# Fitting a nanobody to a basic patch on a MarR regulator

The target, a MarR family transcriptional regulator from Sphingomonadales, presents a site crowded with arginine and lysine. These side chains pose a double problem: their charged tips need water or polar partners, while their long hydrocarbon stems suit nonpolar ones.

Target sequence: MNGDRLDQWTDKLVRYVRSGLPDLTNRQMAMVLLIYRTDGPHTVRGMAKVLAVTKPVVTRALTTLCKLGLARREIDTADRRSLYIRPTEAGTAFLRDLDSMTSPLPNGGSARLAIGSDGKSRS

Starting nanobody: QVQLVESGGGLVQAGGSLRLSCAASGNLGPIRVTGWYRQTPGSQRELVATILEEPGLPAGNTNYVDSVKGRFTISGDNAKNTVYLQMSSLKPEDTAVYYCNLIDFDEDGDSHYEYWGQGTQVTVSS

Backbone model:
Amino acid sequence: MNGDRLDQWTDKLVRYVRSGLPDLTNRQMAMVLLIYRTDGPHTVRGMAKVLAVTKPVVTRALTTLCKLGLARREIDTADRRSLYIRPTEAGTAFLRDLDSMTSPLPNGGSARLAIGSDGKSRS
Amino acid sequence: QVQLVESGGGLVQAGGSLRLSCAASGNLGPIRVTGWYRQTPGSQRELVATILEEPGLPAGNTNYVDSVKGRFTISGDNAKNTVYLQMSSLKPEDTAVYYCNLIDFDEDGDSHYEYWGQGTQVTVSS
């Protein structure tokens, strides 16, 4: 199990970069996954704590995600004192597309990537 | 301290249009939720529309009460710290005093300060 995980990650990242999907930073990707895959409510403060970064760092990343349509802010309608970070339809589609890149392609012999030299995955 | 000034109210015939403006002055936080509320004599203020605005996003996140959907449009101009309510296909039932409300948030979205304008009269004659 030694280098296998890094080889699989390399293949996934190369596929992602080639996909034409928005090219997120690692921080932005982590935030997307937290928003969509963990229980809320999500806040800037909460994200800053989980990622061990400052609130301004989270806010800058969130602004980019919102421009891309992958997240949105929403006021708590019950008390009107809190802003939450919420999923979007486009963000759900983005993750569905990203997830499909972890599956073997039906014709996996079509591409020659040096990173696939261990022969486990083909792009 | 933040001050809100509403303008654009007036008398209009049914089917007509008006554009309300809410200009904010003072030290505004980075994230704002601006709303239009309306009130008739003897009733409580009711929400009409809201817009959430934040840095770097030219289009705000909007919400409307059902009775105005498709007729009213809320929008913002960050350069002027102003929010507009474009009212179209006006009905006599839209007659009210319209109030601007602003809730100001810091970057983490936890704190807020709430401000109200003085109101502007909209009268729709049949």
């Amino acid at each position: 199990m030694n280098g296998d995980r890094l080889d699989q990650w390399t293949d996934k990242l190369v596929r992602y970069v080639r996909s034409g999907l928005p090219d997120l930073t690692n921080r932005q990707m982590a935030m997307v996954l937290l928003i969509y895959r963990t229980d809320g409510p999500h806040t800037v403060r909460g994200m800053a704590k989980v990622l061990a970064v400052t609130k301004p760092v989270v806010t800058r990343a969130l602004t980019t995600l919102c421009k891309l349509g992958l997240a949105r802010r929403e006021i708590d309608t019950a008390d009107r004192r809190s802003l939450y970070i919420r999923p979007t339809e486009a963000g759900t589609a983005f993750l569905r597309d990203l997830d499909s890149m972890t599956s073997p392609l039906p014709n996996g012999g079509s591409a020659r990537l040096a990173i696939g030299s261990d022969g486990k995955s083909r792009s | 301290q933040v001050q809100l000034v509403e303008s654009g109210g007036g008398l209009v015939q049914a089917g007509g249009s008006l554009r309300l403006s809410c200009a904010a002055s003072g030290n505004l936080g980075p994230i704002r939720v601006t709303g239009w509320y309306r009130q008739t004599p003897g009733s409580q203020r009711e929400l009409v529309a809201t817009i959430l605005e934040e840095p770097g996003l030219p289009a705000g996140n909007t919400n409307y009460v059902d009775s105005v959907k498709g007729r009213f449009t809320i929008s913002g101009d960050n350069a002027k710290n102003t929010v507009y309510l474009q009212m179209s296909s006006l009905k006599p039932e839209d007659t009210a005093v319209y109030y601007c409300n602003l809730i100001d948030f810091d970057e983490d979205g936890d704190s807020h300060y709430e401000y109200w304008g003085q109101g502007t009269q909209v009268t729709v004659s049949s």

Numbering is sequential along each chain and follows no antibody scheme. Every structure and outcome here comes from computing and comparing predicted complexes, with nothing measured.

## 1. V33Y and L52F

Predicted engagement of the target by the V33Y/L52F mutant is essentially unchanged. Y33 meets target I75 as valine does, while F52 keeps target R73 and trades E74 for L83. Binder N61 loses its hydrogen bond to the target backbone. The larger rings bring no net benefit, so the start remains the working design.

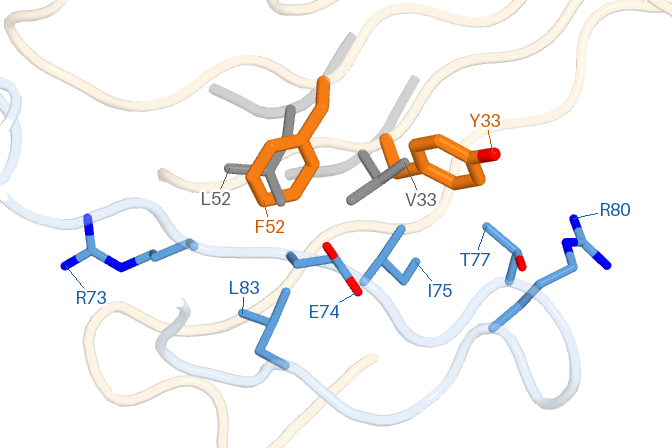
V33Y and L52F near target R73, E74, I75 and L83, with old side chains gray, new ones orange and target residues blue. Only one of the repeated predictions is pictured each time, with dashes for its possible hydrogen bonds; the text counts only contacts that most of the models share.

## 2. L52S and D108M

The predicted effect of L52S with D108M is much weaker binding. The nanobody can no longer be placed reliably. Serine may be too small to replace leucine against target R73 and E74, though methionine could share the blame.

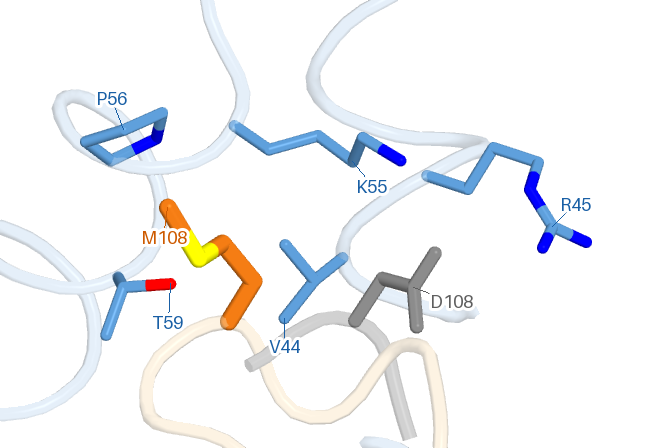
D108M near target V44, K55 and P56.

## 3. D108F and S111R

After D108F and S111R, the binder is expected to gain affinity over the working design. In CDR3, D108 only grazes target V44 and K55, whereas F108 rests against K55 and P56, whose lysine stem and proline ring suit an aromatic face. The backbone of binder E107 gains a hydrogen bond to target T59, although some contact with target R81 is lost.

Position 111 makes no lasting contact before or after, so F108 is the likelier cause. Both edits are carried forward.

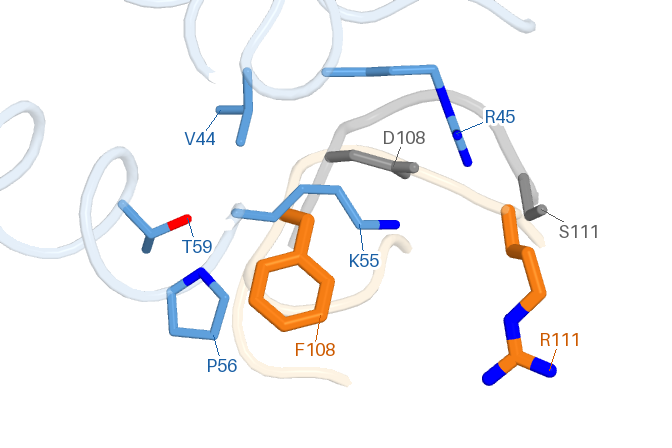
D108F and S111R, with target V44, K55, P56 and T59.

## 4. E54R and F105L

With E54R and F105L introduced, modelled affinity falls sharply, and no dependable complex emerges. Binder E54 forms a salt bridge with target R73, so arginine plausibly turns attraction into repulsion. Leucine may also cover target I75 and L83 less well than F105 does.

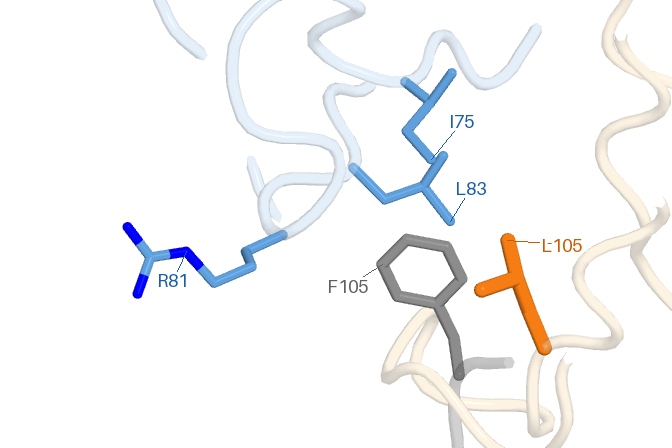
F105L near target I75, R81 and L83.

## 5. F108Y and H112F

Computed engagement by the F108Y/H112F mutant stays about level. Y108 keeps target K55 and P56 and adds V44, while F112 lies against target R81 as histidine does. The hydrogen bond to target T59 disappears, perhaps offsetting the added contact. Neither edit is kept.

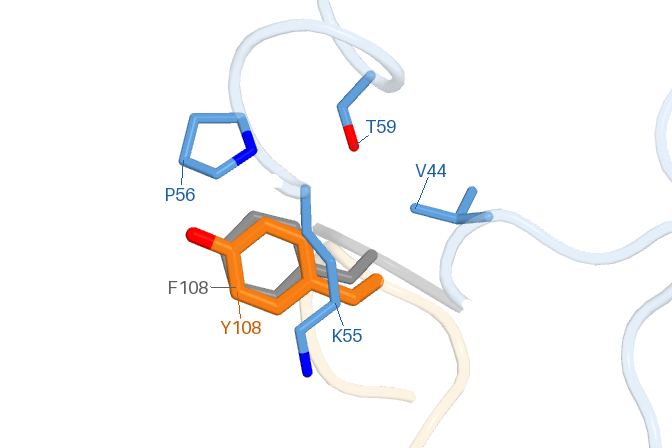
F108Y near target V44, K55, P56 and T59.

## 6. L57Q and F108S

L57Q with F108S is predicted to weaken binding. Binder L57 leans on target C66 and K67, but glutamine only brushes C66. S108 keeps target K55 and lets go of P56. Reduced nonpolar contact is a plausible cause, along with hydrogen bonds lost by binder N61 and N101.

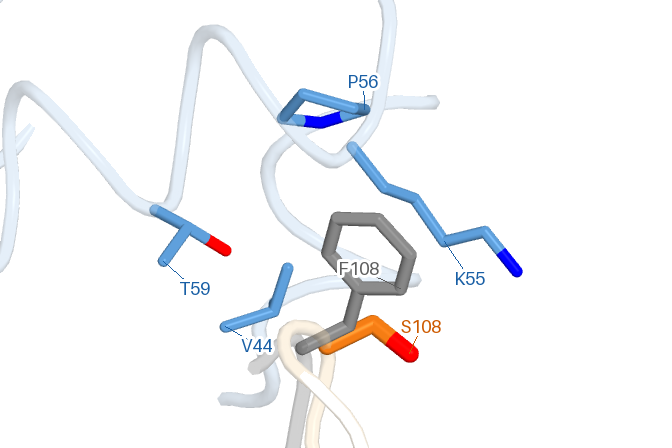
F108S near target K55 and P56.

## 7. N101D and F108L

After N101D and F108L, expected affinity drops below that of the working design. D101 turns a hydrogen bond with target R80 into a salt bridge, but L108 retains only target P56, and the bond to target T59 is lost. The new charge pair may not repay the loss of the ring.

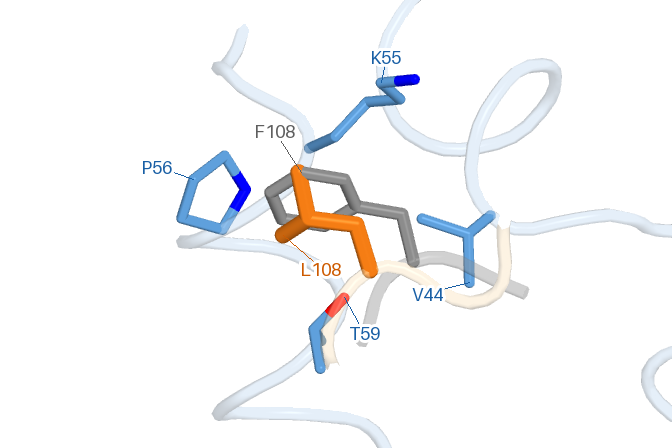
F108L near target K55, P56 and T59.

## 8. G109S and H112R

With G109S and H112R in place, predicted affinity falls. S109 loses glycine's faint contact with target R73 and L83. R112 adds a hydrogen bond to the backbone of target R81, but brings positive charge to a positive surface. That charge, or the loss of glycine's flexibility, may explain the decline.

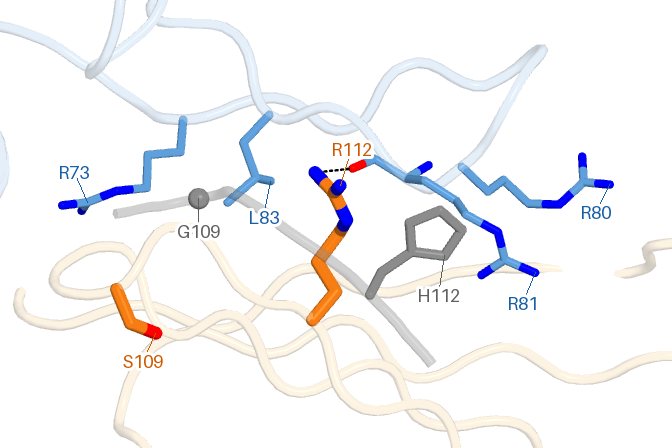
G109S and H112R near target R73, R80, R81 and L83.

## 9. F105Y and F108V

Modelled engagement by the F105Y/F108V mutant wanes. Y105 hydrogen-bonds to the backbone of target R81 but leaves I75, while V108 still reaches target K55 and P56. Binder I31 also comes away from target R73 and L83, suggesting that disturbed packing outweighs the new bond.

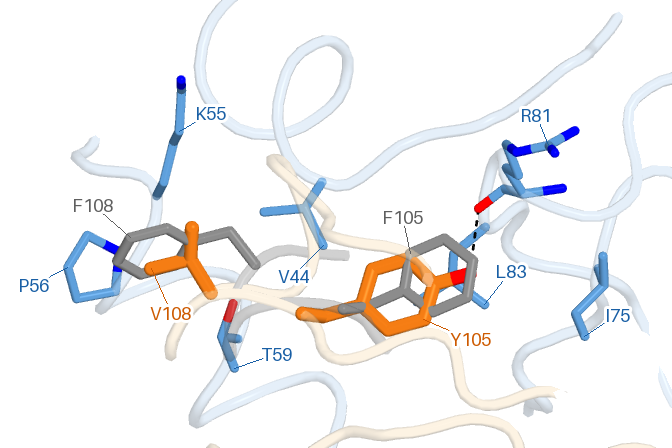
F105Y and F108V with target K55, P56, I75, R81 and L83.

## 10. L57D and I103Q

L57D with I103Q is expected to leave binding neither stronger nor weaker. D57 gives up target C66 and K67, and Q103 only skims target R80, where isoleucine sits closely. New contacts, from binder G56 to the target K67 backbone and from binder F108 to target V44, may compensate. The working design stands.

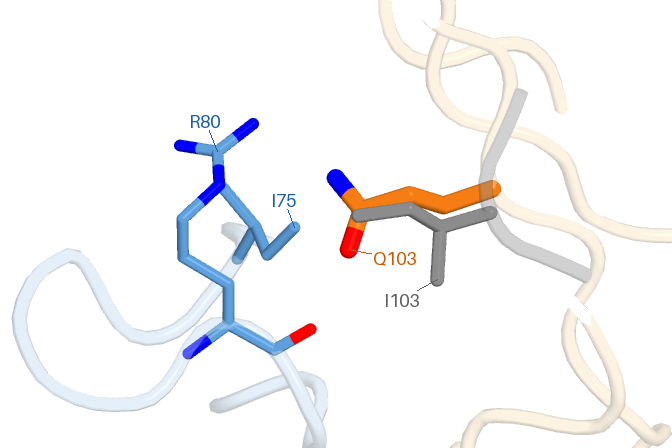
I103Q near target I75 and R80.

## 11. I31A and D110G

After I31A and D110G, the binder shows a large predicted loss in affinity, and its placement becomes uncertain. Alanine cuts back the side chain touching target R73 and L83, while glycine removes the carboxylate pairing with target R45 and K55. Either loss could be responsible.

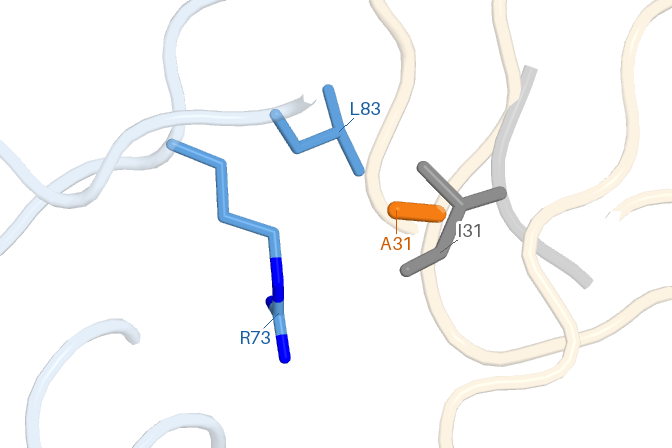
I31A near target R73 and L83.

## 12. F108Y and H112Y

With F108Y and H112Y introduced, computed affinity holds roughly steady. Y108 again adds target V44, and the bond to target T59 again disappears. Y112 stays against target R81, while binder E114 shifts its salt bridge from target R80 to R81. These exchanges seem to cancel, and neither edit is kept.

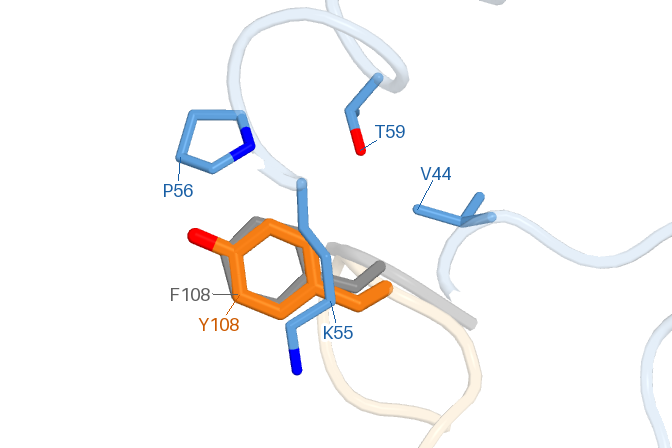
F108Y with target V44, K55, P56 and T59.

## 13. R32Q and R111Y

Predicted engagement by the R32Q/R111Y mutant intensifies. Neither binder arginine has a stable partner on the target, and Q32 finds none, but Y111 settles against target R81. Aromatic rings suit arginine, and shedding positive charge should ease repulsion, so either edit may help. Both join the working design.

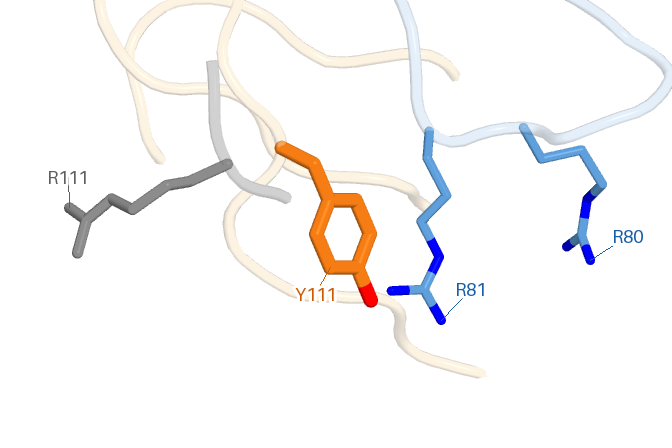
R111Y near target R80 and R81.

## 14. I103H and G109S

The expected effect of I103H with G109S is far weaker binding. Yet H103 keeps target R80, bonds to its backbone and adds I75, while S109 touches target V44 and L83 and hydrogen-bonds to R73. The contacts do not explain the result, although both mutants containing G109S fare worse.

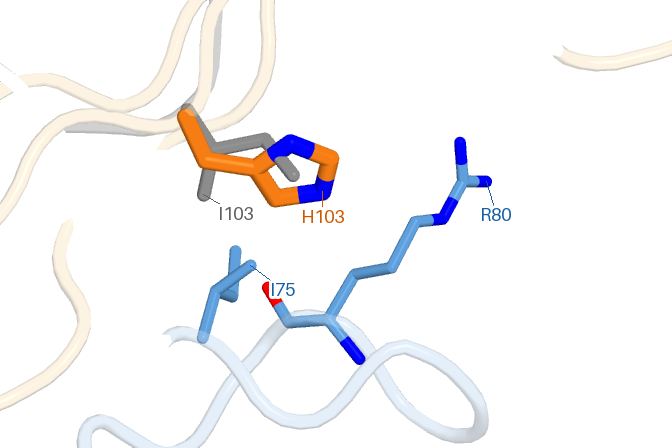
I103H near target I75 and R80.

## 15. P55R and D110E

After P55R and D110E, the binder is predicted to gain affinity over the working design. Binder position 55 has no consistent contact either way, and E110 keeps aspartate's salt bridges to target R45 and K55. Glutamate's longer reach might improve their geometry, or losing proline might relax CDR2, but the contacts leave the cause open. Both edits are kept.

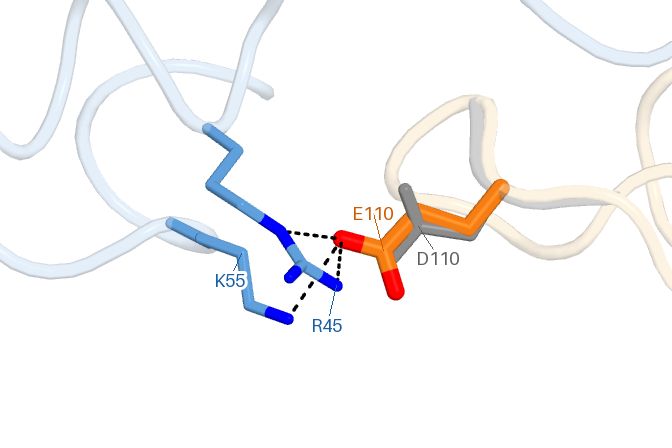
D110E near target R45 and K55.

## 16. I31R and V33S

With I31R and V33S introduced, modelled affinity falls steeply. R31 loses target L83 and sets its positive charge beside target R73, while S33 hardly reaches target I75, which valine covers. Repulsion and lost nonpolar contact may both contribute, and the edits are dropped.

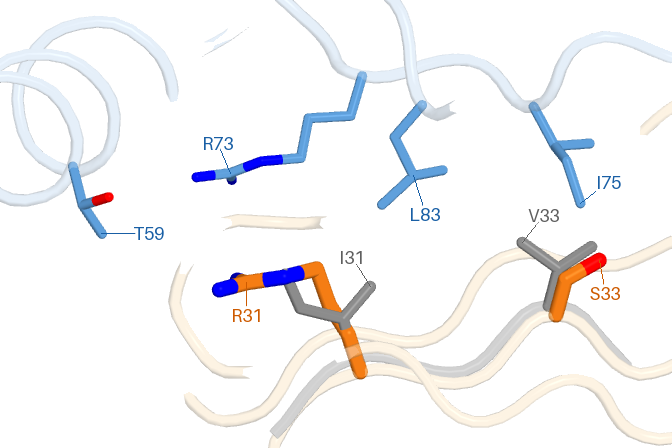
I31R and V33S near target R73, I75 and L83.

## What this target wants

The best design is mutant 15, which carries R32Q, P55R, D108F, D110E and S111Y and is predicted to bind far better than the start.

Final sequence: QVQLVESGGGLVQAGGSLRLSCAASGNLGPIQVTGWYRQTPGSQRELVATILEERGLPAGNTNYVDSVKGRFTISGDNAKNTVYLQMSSLKPEDTAVYYCNLIDFDEFGEYHYEYWGQGTQVTVSS

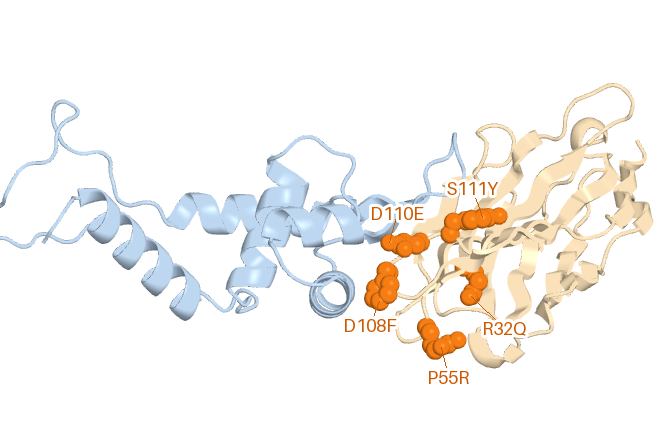
The final complex, with the target pale blue, the binder pale orange and side chains that differ from the start as orange spheres.

Because every mutant pairs its edits, preferences at single positions are inferences. The predictions favor a nonpolar core, with binder I31, V33, L52 and F105 covering target R73, I75 and L83. Around it, they favor acids facing basic residues: binder E54 with target R73, E110 with R45 and K55, and E114 with R80. Binder Y37, N101 and I103 also hold target R80.

In CDR3, they favor aromatic rings, with phenylalanine or tyrosine at 108 against target K55 and P56, and tyrosine at 111 against target R81. Binder position 112 tolerates either ring without evident gain.

They disfavor arginine close to target arginines, smaller side chains in the core or at 108, and serine in place of binder G109. An added hydrogen bond or salt bridge does not by itself predict a better design.